# Reading a Helical Surface: An Antibody Against FliS

## The target and its site

The target is FliS, a bacterial flagellar protein best known as the chaperone that escorts flagellin before export.

FliS sequence, which may be one domain of the protein: MNIAFARNEYTNTKTNSLSSKAENFEAISFALDQLLNSMQGLRETSDIEQKDSCFEKSLTSIYFLQKCLDFEAGGELAKNLFRVYEFSRQAVLDFVLREKGSENMDKSIEYVTLIKEGWTEIESSL

The binder is an antibody Fv, a heavy-chain variable domain paired with a light-chain one.

Starting design, heavy chain then light chain: VH: DVQLQESGPGLVKPSQSLSLTCSVTGYSISNYYSSSWIRQFPGNKLEWMGYIRFVKTTGFNPSLKSRFSITRDTSKNQFFLKLNSVTTEDTATYYCTRSSDDNHFFDFWGQGTSVTVSS VL: DIQLTQTTSSLSASLGDRVTISCRASQDVGYWLNWYQQKPDGTVKLLIYYMFMRQSGVPSRFTASGSGRDYSLAISNLEQEDIATYFCQQGVSSPWTFGGGTKLEIK

Backbone model:
Amino acid sequence: MNIAFARNEYTNTKTNSLSSKAENFEAISFALDQLLNSMQGLRETSDIEQKDSCFEKSLTSIYFLQKCLDFEAGGELAKNLFRVYEFSRQAVLDFVLREKGSENMDKSIEYVTLIKEGWTEIESSL
Amino acid sequence: DVQLQESGPGLVKPSQSLSLTCSVTGYSISNYYSSSWIRQFPGNKLEWMGYIRFVKTTGFNPSLKSRFSITRDTSKNQFFLKLNSVTTEDTATYYCTRSSDDNHFFDFWGQGTSVTVSS
Amino acid sequence: DIQLTQTTSSLSASLGDRVTISCRASQDVGYWLNWYQQKPDGTVKLLIYYMFMRQSGVPSRFTASGSGRDYSLAISNLEQEDIATYFCQQGVSSPWTFGGGTKLEIK
Repeated sequence: MNIAFARNEYTNTKTNSLSSKAENFEAISFALDQLLNSMQGLRETSDIEQKDSCFEKSLTSIYFLQKCLDFEAGGELAKNLFRVYEFSRQAVLDFVLREKGSENMDKSIEYVTLIKEGWTEIESSL
Repeated sequence: DVQLQESGPGLVKPSQSLSLTCSVTGYSISNYYSSSWIRQFPGNKLEWMGYIRFVKTTGFNPSLKSRFSITRDTSKNQFFLKLNSVTTEDTATYYCTRSSDDNHFFDFWGQGTSVTVSS
Repeated sequence: DIQLTQTTSSLSASLGDRVTISCRASQDVGYWLNWYQQKPDGTVKLLIYYMFMRQSGVPSRFTASGSGRDYSLAISNLEQEDIATYFCQQGVSSPWTFGGGTKLEIK
């Protein structure tokens, strides 16, 4: 995945403050981490309350990440990230409903890991 | 196959309560879905009424205020609408739906049941 | 509340034609714009969700697009089974709201 692509596809640089840019970057980084941790937690937990919590955190993180994508300026690259996150959402749902095994969720974890690695590498350019 | 089916009275008098049942087959309503009610007025206008999520939290259209409630019975795989103090403005076709857990879209709909509120 | 406007309430076309149904949002809805088909018997199906994701089982002749607050559903190679009313719906902000519908007839 192209690292420069990920940098240009996220929104919320409308503020006049450098601290607001730093806060947006931290929020996206947190959401990527929460999504990865919660998907891994879904595979590993047998506790029903932890499973429900991981499912909720997965969906909240996915929605936040999709909401942050720049609809107006993002073009096909933003749509591709949106598709990756939607793939993640569907993989999580299929897994928790026992309709499919973990194969798609494993792919989702791989793709989101690549996005996070790219995001982390470009953070200093803010 | 996923199926949702509405049932209940077709005629209700003003000031009474409307109660409808949605019977679900093809999936468990206790799973990671949300269950919703949507109604269609004469003239085609669709209105989302409310949901119940898998974690039992509920939400509703503010236009219905405290008149609307949604409940479920997971042992029967059914969920329910109750609308209090109905008026002729509540005459509509009522649909039960399955929605994404976050209620961003409604992927399966029942056939709809016509309800007339009339003296 | 976010208002969705479908200015064309009724539309007539021939078999094999391509038609476009429009929807305009009163506020930014981003990718959270969905399309539904309601058949004359009242049955409703999801066609397109998240602006560009086609629901499983929906023919590829159904496509959708959006720019700014303007969204469209395109139906190519019209078939008799496409006689329906088409609704847009926003999924970004509660209360979830629908357009007024566009009735498609085959002449």

Residues are numbered sequentially along each chain, not by an antibody scheme. Nothing here was tested at the bench: the structures are computed, and every effect on binding is a model's prediction.

The site lies on FliS helices, where greasy residues (Phe55, Leu59, Tyr63, Phe71, Phe82, Leu97) sit among charged ones (Asp52, Glu56, Lys67, Arg83, Glu86, Arg89). In the starting model the heavy chain covers the stretch around Asp52, Phe55 and Leu97, and the light chain covers Phe71, Phe82 and Arg83.

Each trial mutates the template, meaning the best design so far. A variant replaces the template only if it ranks higher.

## CDR-H2, CDR-H3 and the light-chain loops

Q: Trial 1 combines heavy-chain Phe54→His in CDR-H2 with light-chain Tyr31→Ile in CDR-L1. Phe54 rests against FliS Asp52 and Phe55; Tyr31 covers FliS Phe71 and Phe82. Relative to the template, would this pair be expected to raise or lower binding to FliS?

A: Lower it, most likely, and by a large margin. The model finds no dependable placement for the variant, so there are no new contacts to read. Both mutations remove an aromatic ring from greasy ground, which may be the problem, though the two can't be separated. The template stays.

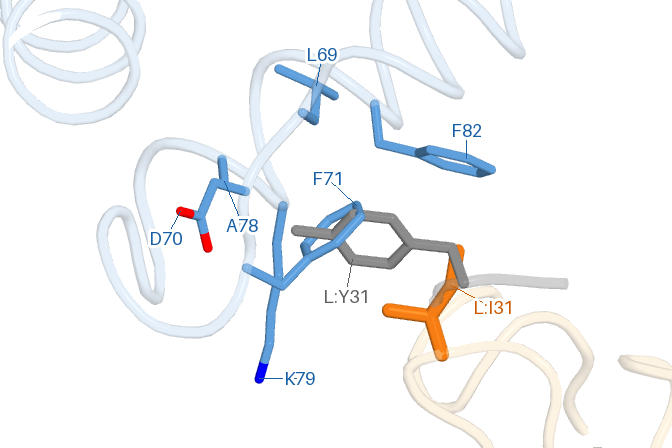
Light-chain Tyr31→Ile near FliS Phe71 and Phe82, with the old side chain gray, the new one orange and FliS residues blue. Only one of the repeated predictions is pictured each time, with dashes for its possible hydrogen bonds; a bond that most other predictions lack is treated as absent in the text.

Q: Trial 2 makes heavy-chain Asp101→Tyr in CDR-H3 and light-chain Gly30→Val in CDR-L1. Asp101 forms a salt bridge with FliS Arg89 and touches Phe55 and Leu59; Gly30 only grazes Phe71. Do these mutations make the modelled association less stable?

A: Yes, it is predicted to become much less stable. The complex is no longer placed with confidence. Tyrosine cannot replace the negative charge facing Arg89, a likely cost, but the glycine change may also contribute. The template is unchanged.

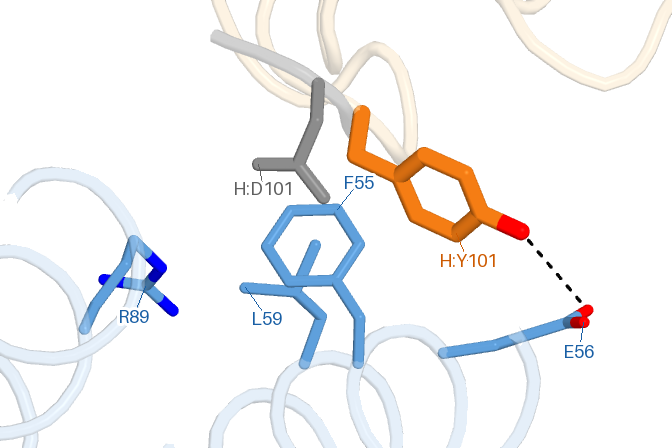
Heavy-chain Asp101→Tyr beside FliS Phe55, Leu59 and Arg89.

Q: Trial 3 carries four mutations: heavy-chain Arg53→Ser (CDR-H2) and Ser100→Ile (CDR-H3), and light-chain Tyr31→Phe (CDR-L1) and Phe52→Glu (CDR-L2). Arg53 forms a salt bridge with FliS Glu56, Ser100 hardly meets Arg89, Tyr31 covers Phe71 and Phe82, and Phe52 touches Lys79, Phe82 and Arg83. Would the variant outcompete the template for FliS?

A: Plausibly no; it would probably lose, though this prediction is less certain. Glu52 gains a salt bridge with Arg83, Ile100 reaches Leu93, and Phe31 keeps both of its aromatic neighbors. Ser53, however, holds no steady contact, and the binder shifts, losing light-chain Met51's contact with Phe71. Giving up the Arg53–Glu56 charge pair may outweigh the gains. The template stays.

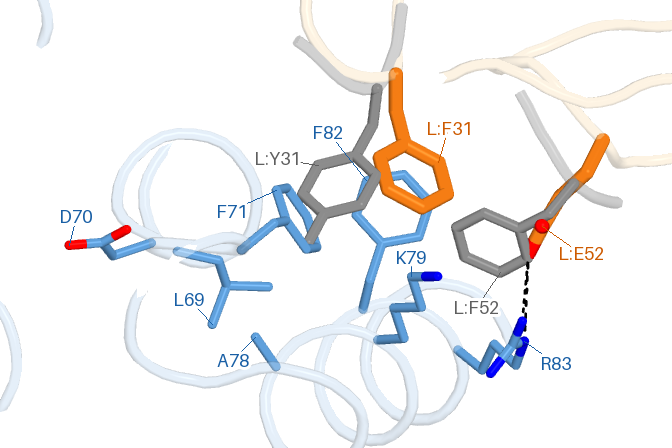
Light-chain Tyr31→Phe and Phe52→Glu near FliS Phe71, Phe82 and Arg83.

## The CDR-H1 tyrosines and their neighbors

Q: Trial 4 joins heavy-chain Tyr32→Gly (CDR-H1), Val55→Ser (CDR-H2) and Asp101→Tyr (CDR-H3) with light-chain Phe52→Glu (CDR-L2). Tyr32 hydrogen-bonds to FliS Asp52 and touches Phe55, Val96 and Leu97. Val55 lightly meets Glu56, while Asp101 and Phe52 hold the contacts already described. Any predicted binding benefit?

A: None. It's a liability, and a large one, with the binding position lost in the model. Glycine has no side chain to replace Tyr32's broad contact, a plausible cause among four changes. The template is kept.

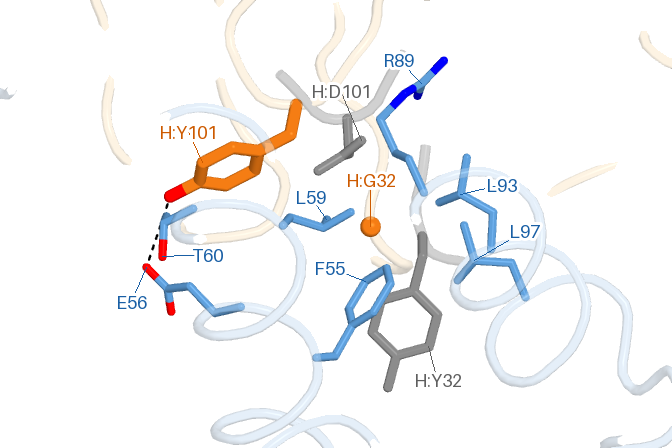
Heavy-chain Tyr32→Gly and Asp101→Tyr near FliS Phe55, Leu59, Arg89 and Leu97.

Q: Trial 5 removes two hydroxyls: heavy-chain Tyr33→Phe in CDR-H1 and light-chain Tyr50→Phe in CDR-L2. Tyr33 rests on FliS Leu97, and Tyr50 on Phe82 and Glu86. Would this be expected to raise or lower binding relative to the template?

A: Lower it, most likely, and far more than such small mutations suggest. No reliable placement emerges. The listed contacts don't explain the result, since phenylalanine could in principle touch the same residues. The template holds.

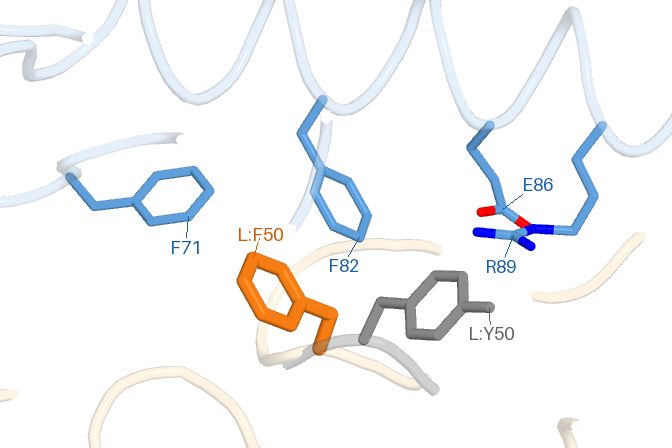
Light-chain Tyr50→Phe near FliS Phe82 and Glu86.

Q: Trial 6 makes heavy-chain Tyr32→Asn (CDR-H1) and Phe54→Tyr (CDR-H2), with light-chain Gly30→Asp (CDR-L1) and Val92→Asp (CDR-L3). Tyr32 and Phe54 both lie over FliS Asp52 and Phe55; Gly30 skims Phe71, and Val92 skims Tyr63 and Lys67. Is the association predicted to become less stable?

A: Yes, much less stable, with no trustworthy pose. Asparagine is smaller and more polar than tyrosine, so it probably covers Phe55 and Leu97 poorly. The other three mutations remain possible contributors. The template stays.

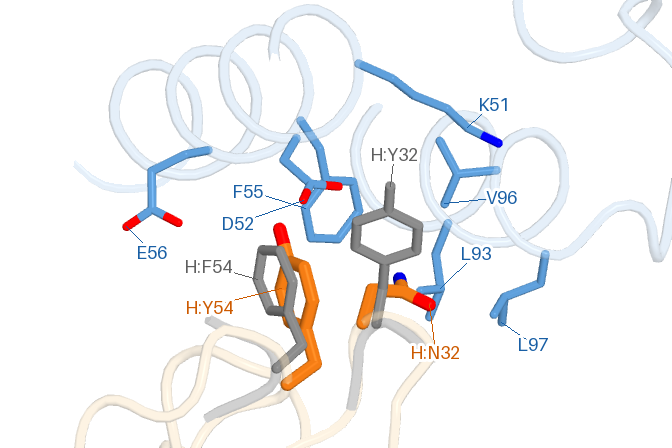
Heavy-chain Tyr32→Asn and Phe54→Tyr, laid onto the earlier design's pose, near FliS Asp52, Phe55 and Leu97.

## The light-chain patch from Phe71 to Gln90

Q: Trial 7 combines heavy-chain Asp102→Gln (CDR-H3) with light-chain Tyr31→Phe (CDR-L1), Phe52→Glu and Met53→Tyr (both CDR-L2). Asp102 has no steady contact, Tyr31 covers FliS Phe71 and Phe82, Phe52 touches Lys79, Phe82 and Arg83, and Met53 touches Arg83. Would this variant outcompete the template?

A: Yes, plausibly it would; it is predicted to be better. Gln102 now meets Tyr63, Phe31 adds Lys79 to its contacts, Glu52 pairs with Arg83, and Tyr53 rests on Glu86. The binder also shifts, bringing heavy-chain Tyr32 to Leu59 and Arg89. Opposite charges at Glu52 and Arg83 probably help, but no single mutation can claim the gain. This variant is the new template.

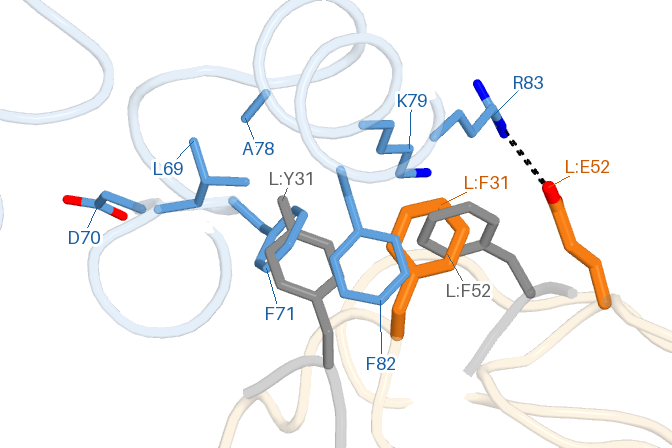
Light-chain Tyr31→Phe and Phe52→Glu near FliS Phe71, Lys79, Phe82 and Arg83.

Q: Trial 8 changes only the light chain: Gly30→Trp (CDR-L1), Tyr49→Asp (framework), Tyr53→Gly (CDR-L2) and Val92→Ser (CDR-L3). Gly30 grazes FliS Phe71, Tyr49 hydrogen-bonds to Gln90, Tyr53 rests on Glu86, and Val92's backbone hydrogen-bonds to Lys67. Any predicted binding benefit?

A: None; the set is a severe liability, and the model can't place it confidently. Aspartate brings a negative charge to a neighborhood containing Glu86, a possible source of trouble, but four mutations blur the cause. The trial 7 design remains the template.

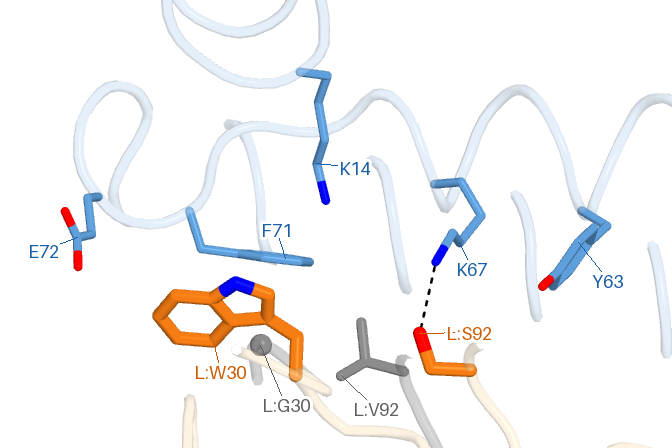
Light-chain Gly30→Trp and Val92→Ser near FliS Tyr63, Lys67 and Phe71.

Q: Trial 9 makes heavy-chain Tyr32→Glu (CDR-H1) and Phe105→Met (CDR-H3), plus light-chain Gly30→Asn and Phe31→Gln (CDR-L1). Tyr32 touches FliS Phe55, Leu59, Leu93 and Leu97 and hydrogen-bonds to Arg89. Phe105 and Gly30 make only marginal contact, while Phe31 covers Phe71, Lys79 and Phe82. Would binding be expected to rise or fall?

A: Fall, most likely, and steeply, since the predicted complex loses its defined position. A charged glutamate is a poor match for the greasy residues under Tyr32, and glutamine loses Phe31's aromatic ring. Either could matter. The template stays.

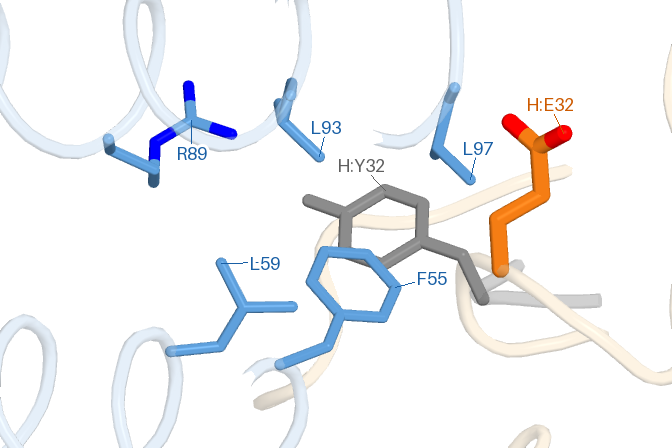
Heavy-chain Tyr32→Glu near FliS Phe55, Leu59, Arg89, Leu93 and Leu97.

Q: Trial 10 pairs light-chain Phe31→Gln (CDR-L1) with Tyr49→Lys (framework). Phe31 covers FliS Phe71, Lys79 and Phe82; Tyr49 hydrogen-bonds to Gln90. Does the pair make the modelled association less stable?

A: Yes, it is predicted to be less stable. Gln31 still touches Phe71 and Phe82 but loses Lys79, and Lys49 trades the Gln90 bond for a salt bridge with Glu86. Heavy-chain Tyr32 also loses its hydrogen bond to Arg89. The new charge pair evidently isn't enough, perhaps because polar glutamine suits the two phenylalanines less well. The template is unchanged.

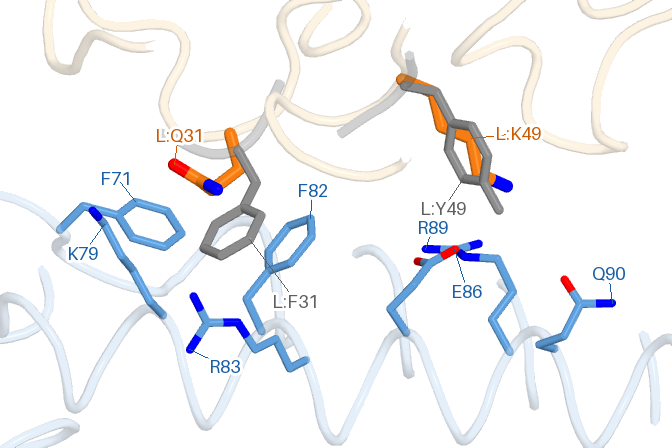
Light-chain Phe31→Gln and Tyr49→Lys near FliS Phe71, Phe82, Glu86 and Gln90.

Q: Trial 11 combines heavy-chain Asn31→Glu and Tyr33→Trp (CDR-H1) with light-chain Tyr50→Ile and Glu52→Val (CDR-L2). Asn31 and Tyr33 lightly meet FliS Leu97, Tyr50 rests on Phe82 and Glu86, and Glu52 forms a salt bridge with Arg83. Would this variant outcompete the template?

A: Plausibly no; it would lose badly, with no settled pose in the model. Valine cannot keep the charge pair with Arg83, a likely loss, though the other mutations may share the blame. The template stays.

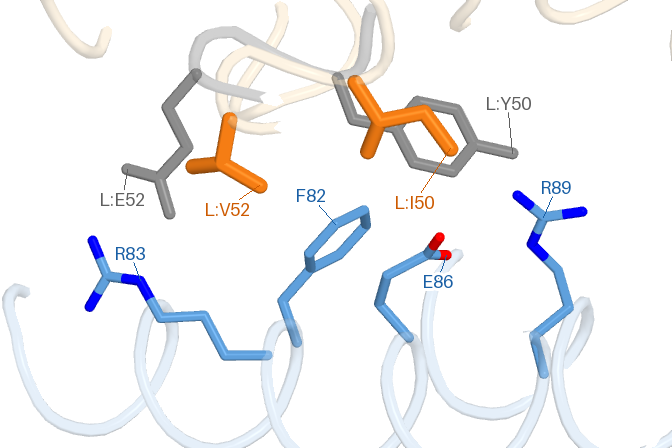
Light-chain Tyr50→Ile and Glu52→Val, laid onto the earlier design's pose, near FliS Phe82, Arg83 and Glu86.

## CDR-H1 meets CDR-H3

Q: Trial 12 changes two neighbors in heavy-chain CDR-H1, Asn31→Asp and Tyr32→Ser. Asn31 slightly touches FliS Leu97; Tyr32 spans Phe55, Leu59, Leu93 and Leu97 and hydrogen-bonds to Arg89. Any predicted binding benefit?

A: None; the pair is a predicted liability. Neither new residue holds a steady contact, although light-chain Trp32 gains Lys67. Serine is probably too small to replace tyrosine's reach across the greasy surface. The template is kept.

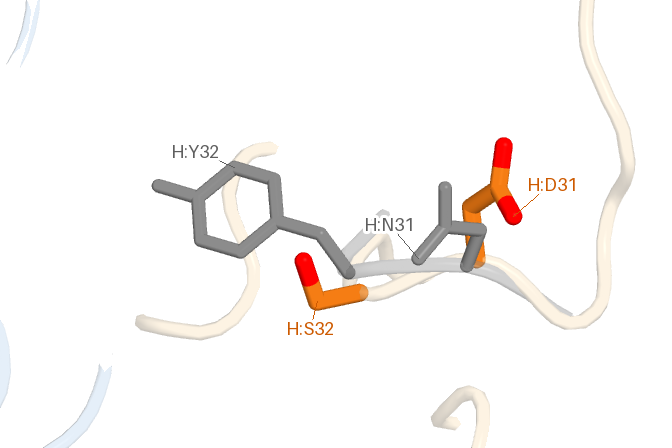
Heavy-chain Asn31→Asp and Tyr32→Ser, with the old binder laid onto the new pose and no FliS residue close enough to be drawn.

Q: Trial 13 makes heavy-chain Asn31→Arg (CDR-H1) and Asp101→Phe (CDR-H3). Asn31 still touches only Leu97, lightly, and Asp101 has no steady contact in this template, unlike in the starting design. Relative to the template, would the pair be expected to raise or lower binding?

A: Raise it, most likely. Phe101 reaches FliS Phe55, Glu56 and Leu59, a sensible match for an aromatic side chain. Arg31 lies near the like-charged Lys51, an apparent drawback. Tyr32 turns back to hydrogen-bond with Asp52, giving up Arg89. The two mutations aren't separated, but together they become the new template.

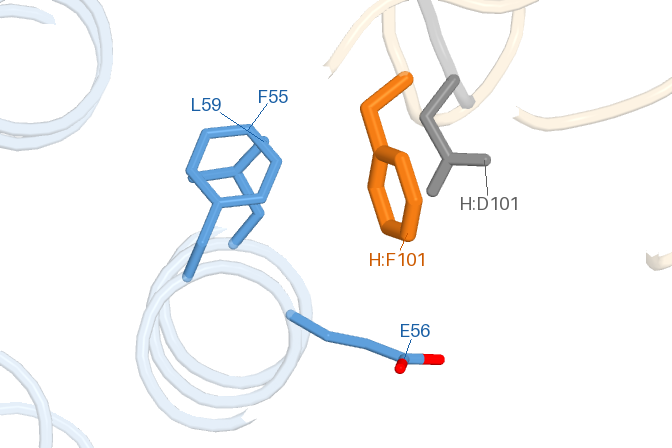
Heavy-chain Asp101→Phe beside FliS Phe55, Glu56 and Leu59.

## The light-chain edge and CDR-L3

Q: Trial 14 joins heavy-chain Phe54→Asn (CDR-H2) with light-chain Tyr49→Asn (framework), Tyr50→Asp and Tyr53→His (CDR-L2). Phe54 touches FliS Asp52 and Phe55, Tyr49 hydrogen-bonds to Gln90, Tyr50 rests on Phe82 and Glu86, and Tyr53 on Glu86. Is the association predicted to become less stable?

A: Yes, less stable. Asp50 gains a salt bridge with Arg89 but sits near the like-charged Glu86. His53 hydrogen-bonds to Gln90, while Asn54 loses steady contact and Asn49 keeps only faint ones. Replacing three aromatic tyrosines and a phenylalanine probably costs more greasy contact than the polar gains return. The template stays.

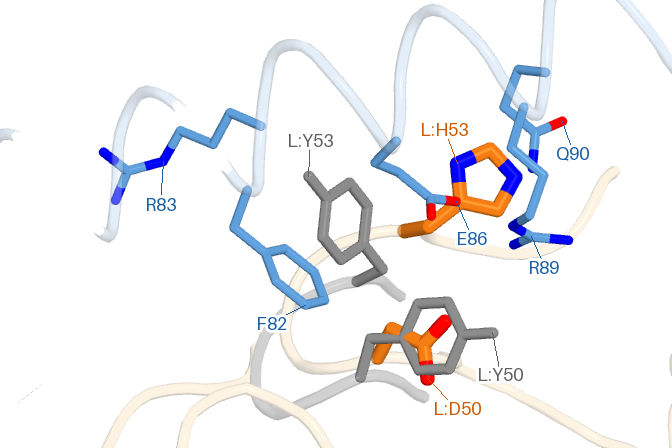
Light-chain Tyr50→Asp and Tyr53→His near FliS Phe82, Glu86, Arg89 and Gln90.

Q: Trial 15 combines heavy-chain Gln102→Asn (CDR-H3) with light-chain Phe31→Leu (CDR-L1), Tyr49→Lys (framework) and Val92→Glu (CDR-L3). Gln102 lightly meets FliS Leu59, Thr60 and Tyr63; Phe31 covers Phe71, Lys79 and Phe82; Tyr49 hydrogen-bonds to Gln90; Val92 touches Lys67, and its backbone bonds to Tyr63. Would this variant outcompete the template?

A: Plausibly no; it is predicted to lose. That is puzzling, because Asn102 hydrogen-bonds to the backbone of Leu59, Leu31 keeps all three neighbors, and Glu92 forms a salt bridge with Lys67. Lys49 pairs with Glu86 but also sits near like-charged Arg89, which may hurt. The contacts don't settle the matter, and the template remains.

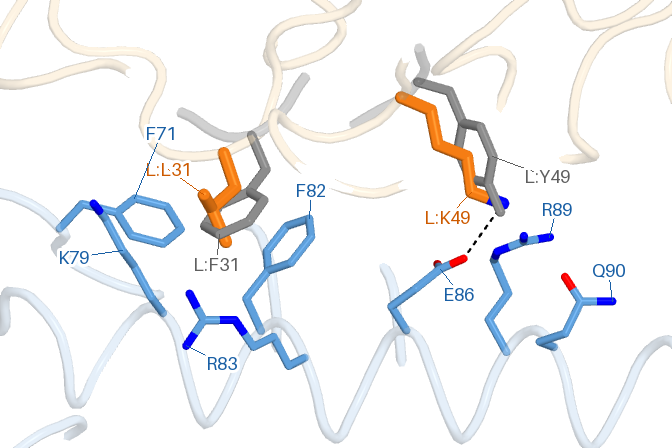
Light-chain Phe31→Leu and Tyr49→Lys near FliS Phe71, Phe82, Glu86 and Arg89.

Q: Trial 16 makes three CDR-H3 mutations in the heavy chain, Ser100→Val, Asn103→Ser and His104→Tyr, plus light-chain Val92→Asp in CDR-L3. Ser100 and Asn103 have no steady contact, His104 rests on FliS Tyr63, and Val92 holds the Lys67 and Tyr63 contacts just described. Any predicted binding benefit?

A: Yes, a predicted benefit. Val100 reaches Leu93, Ser103 hydrogen-bonds to Arg89, Tyr104 stays on Tyr63, and Asp92 forms a salt bridge with Lys67. Gln102 also firms up against Leu59 and Thr60. Matching greasy to greasy and negative to positive plausibly helps, but the four effects can't be divided. This variant replaces the template.

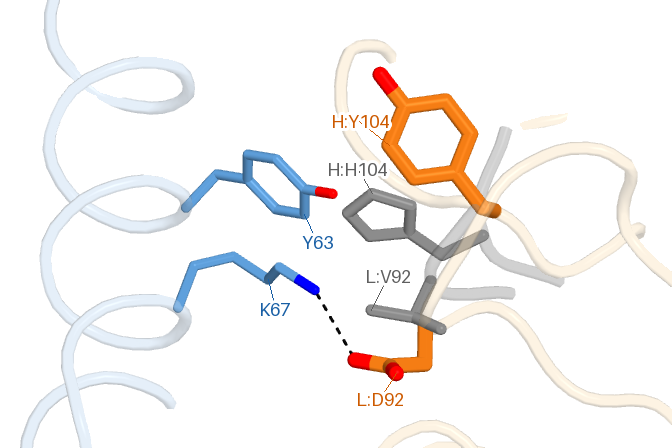
Heavy-chain His104→Tyr and light-chain Val92→Asp near FliS Tyr63 and Lys67.

The trial 16 variant is the overall best, predicted to be far better than the starting design.

Final design, heavy chain then light chain: VH: DVQLQESGPGLVKPSQSLSLTCSVTGYSISRYYSSSWIRQFPGNKLEWMGYIRFVKTTGFNPSLKSRFSITRDTSKNQFFLKLNSVTTEDTATYYCTRSVFQSYFFDFWGQGTSVTVSS VL: DIQLTQTTSSLSASLGDRVTISCRASQDVGFWLNWYQQKPDGTVKLLIYYMEYRQSGVPSRFTASGSGRDYSLAISNLEQEDIATYFCQQGDSSPWTFGGGTKLEIK

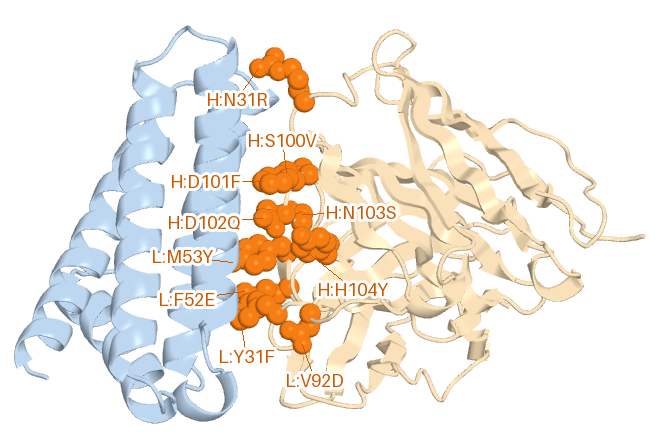
The whole final complex, with FliS pale blue, the binder pale orange and side chains that differ from the start shown as orange spheres.

## What this target wants from a binder

The predictions favor an aromatic side chain at heavy-chain 32, where tyrosine meets Phe55, Val96 and Leu97 and hydrogen-bonds to Asp52. Glycine, asparagine, glutamate and serine all appear in variants that rank lower, always with other mutations. In CDR-H3, a greasy residue at 100 can reach Leu93, Phe101 suits Leu59, and Gln102 and Tyr104 cover Tyr63. Heavy-chain Arg31 forms a salt bridge with Asp52 in the final model, whereas acidic residues there appear only in losing combinations.

On the light chain, the predictions favor Phe31 over Phe71 and Phe82, Trp32 alongside Tyr63 and Lys67, and tyrosines at 49, 50 and 53 along Glu86 to Gln90. An acid at 52 suits Arg83, and one at 92 suits Lys67, though both also appear in losing sets, so neither is enough alone.

What to avoid, on this evidence, is trading the central aromatics for small or polar residues, placing like charges together, or counting a new salt bridge as a sure gain. Light-chain Gly30 is best left alone, since every variant that changes it ranks far lower, though never by itself. Most mutations were tried in groups, so these are leanings rather than rules.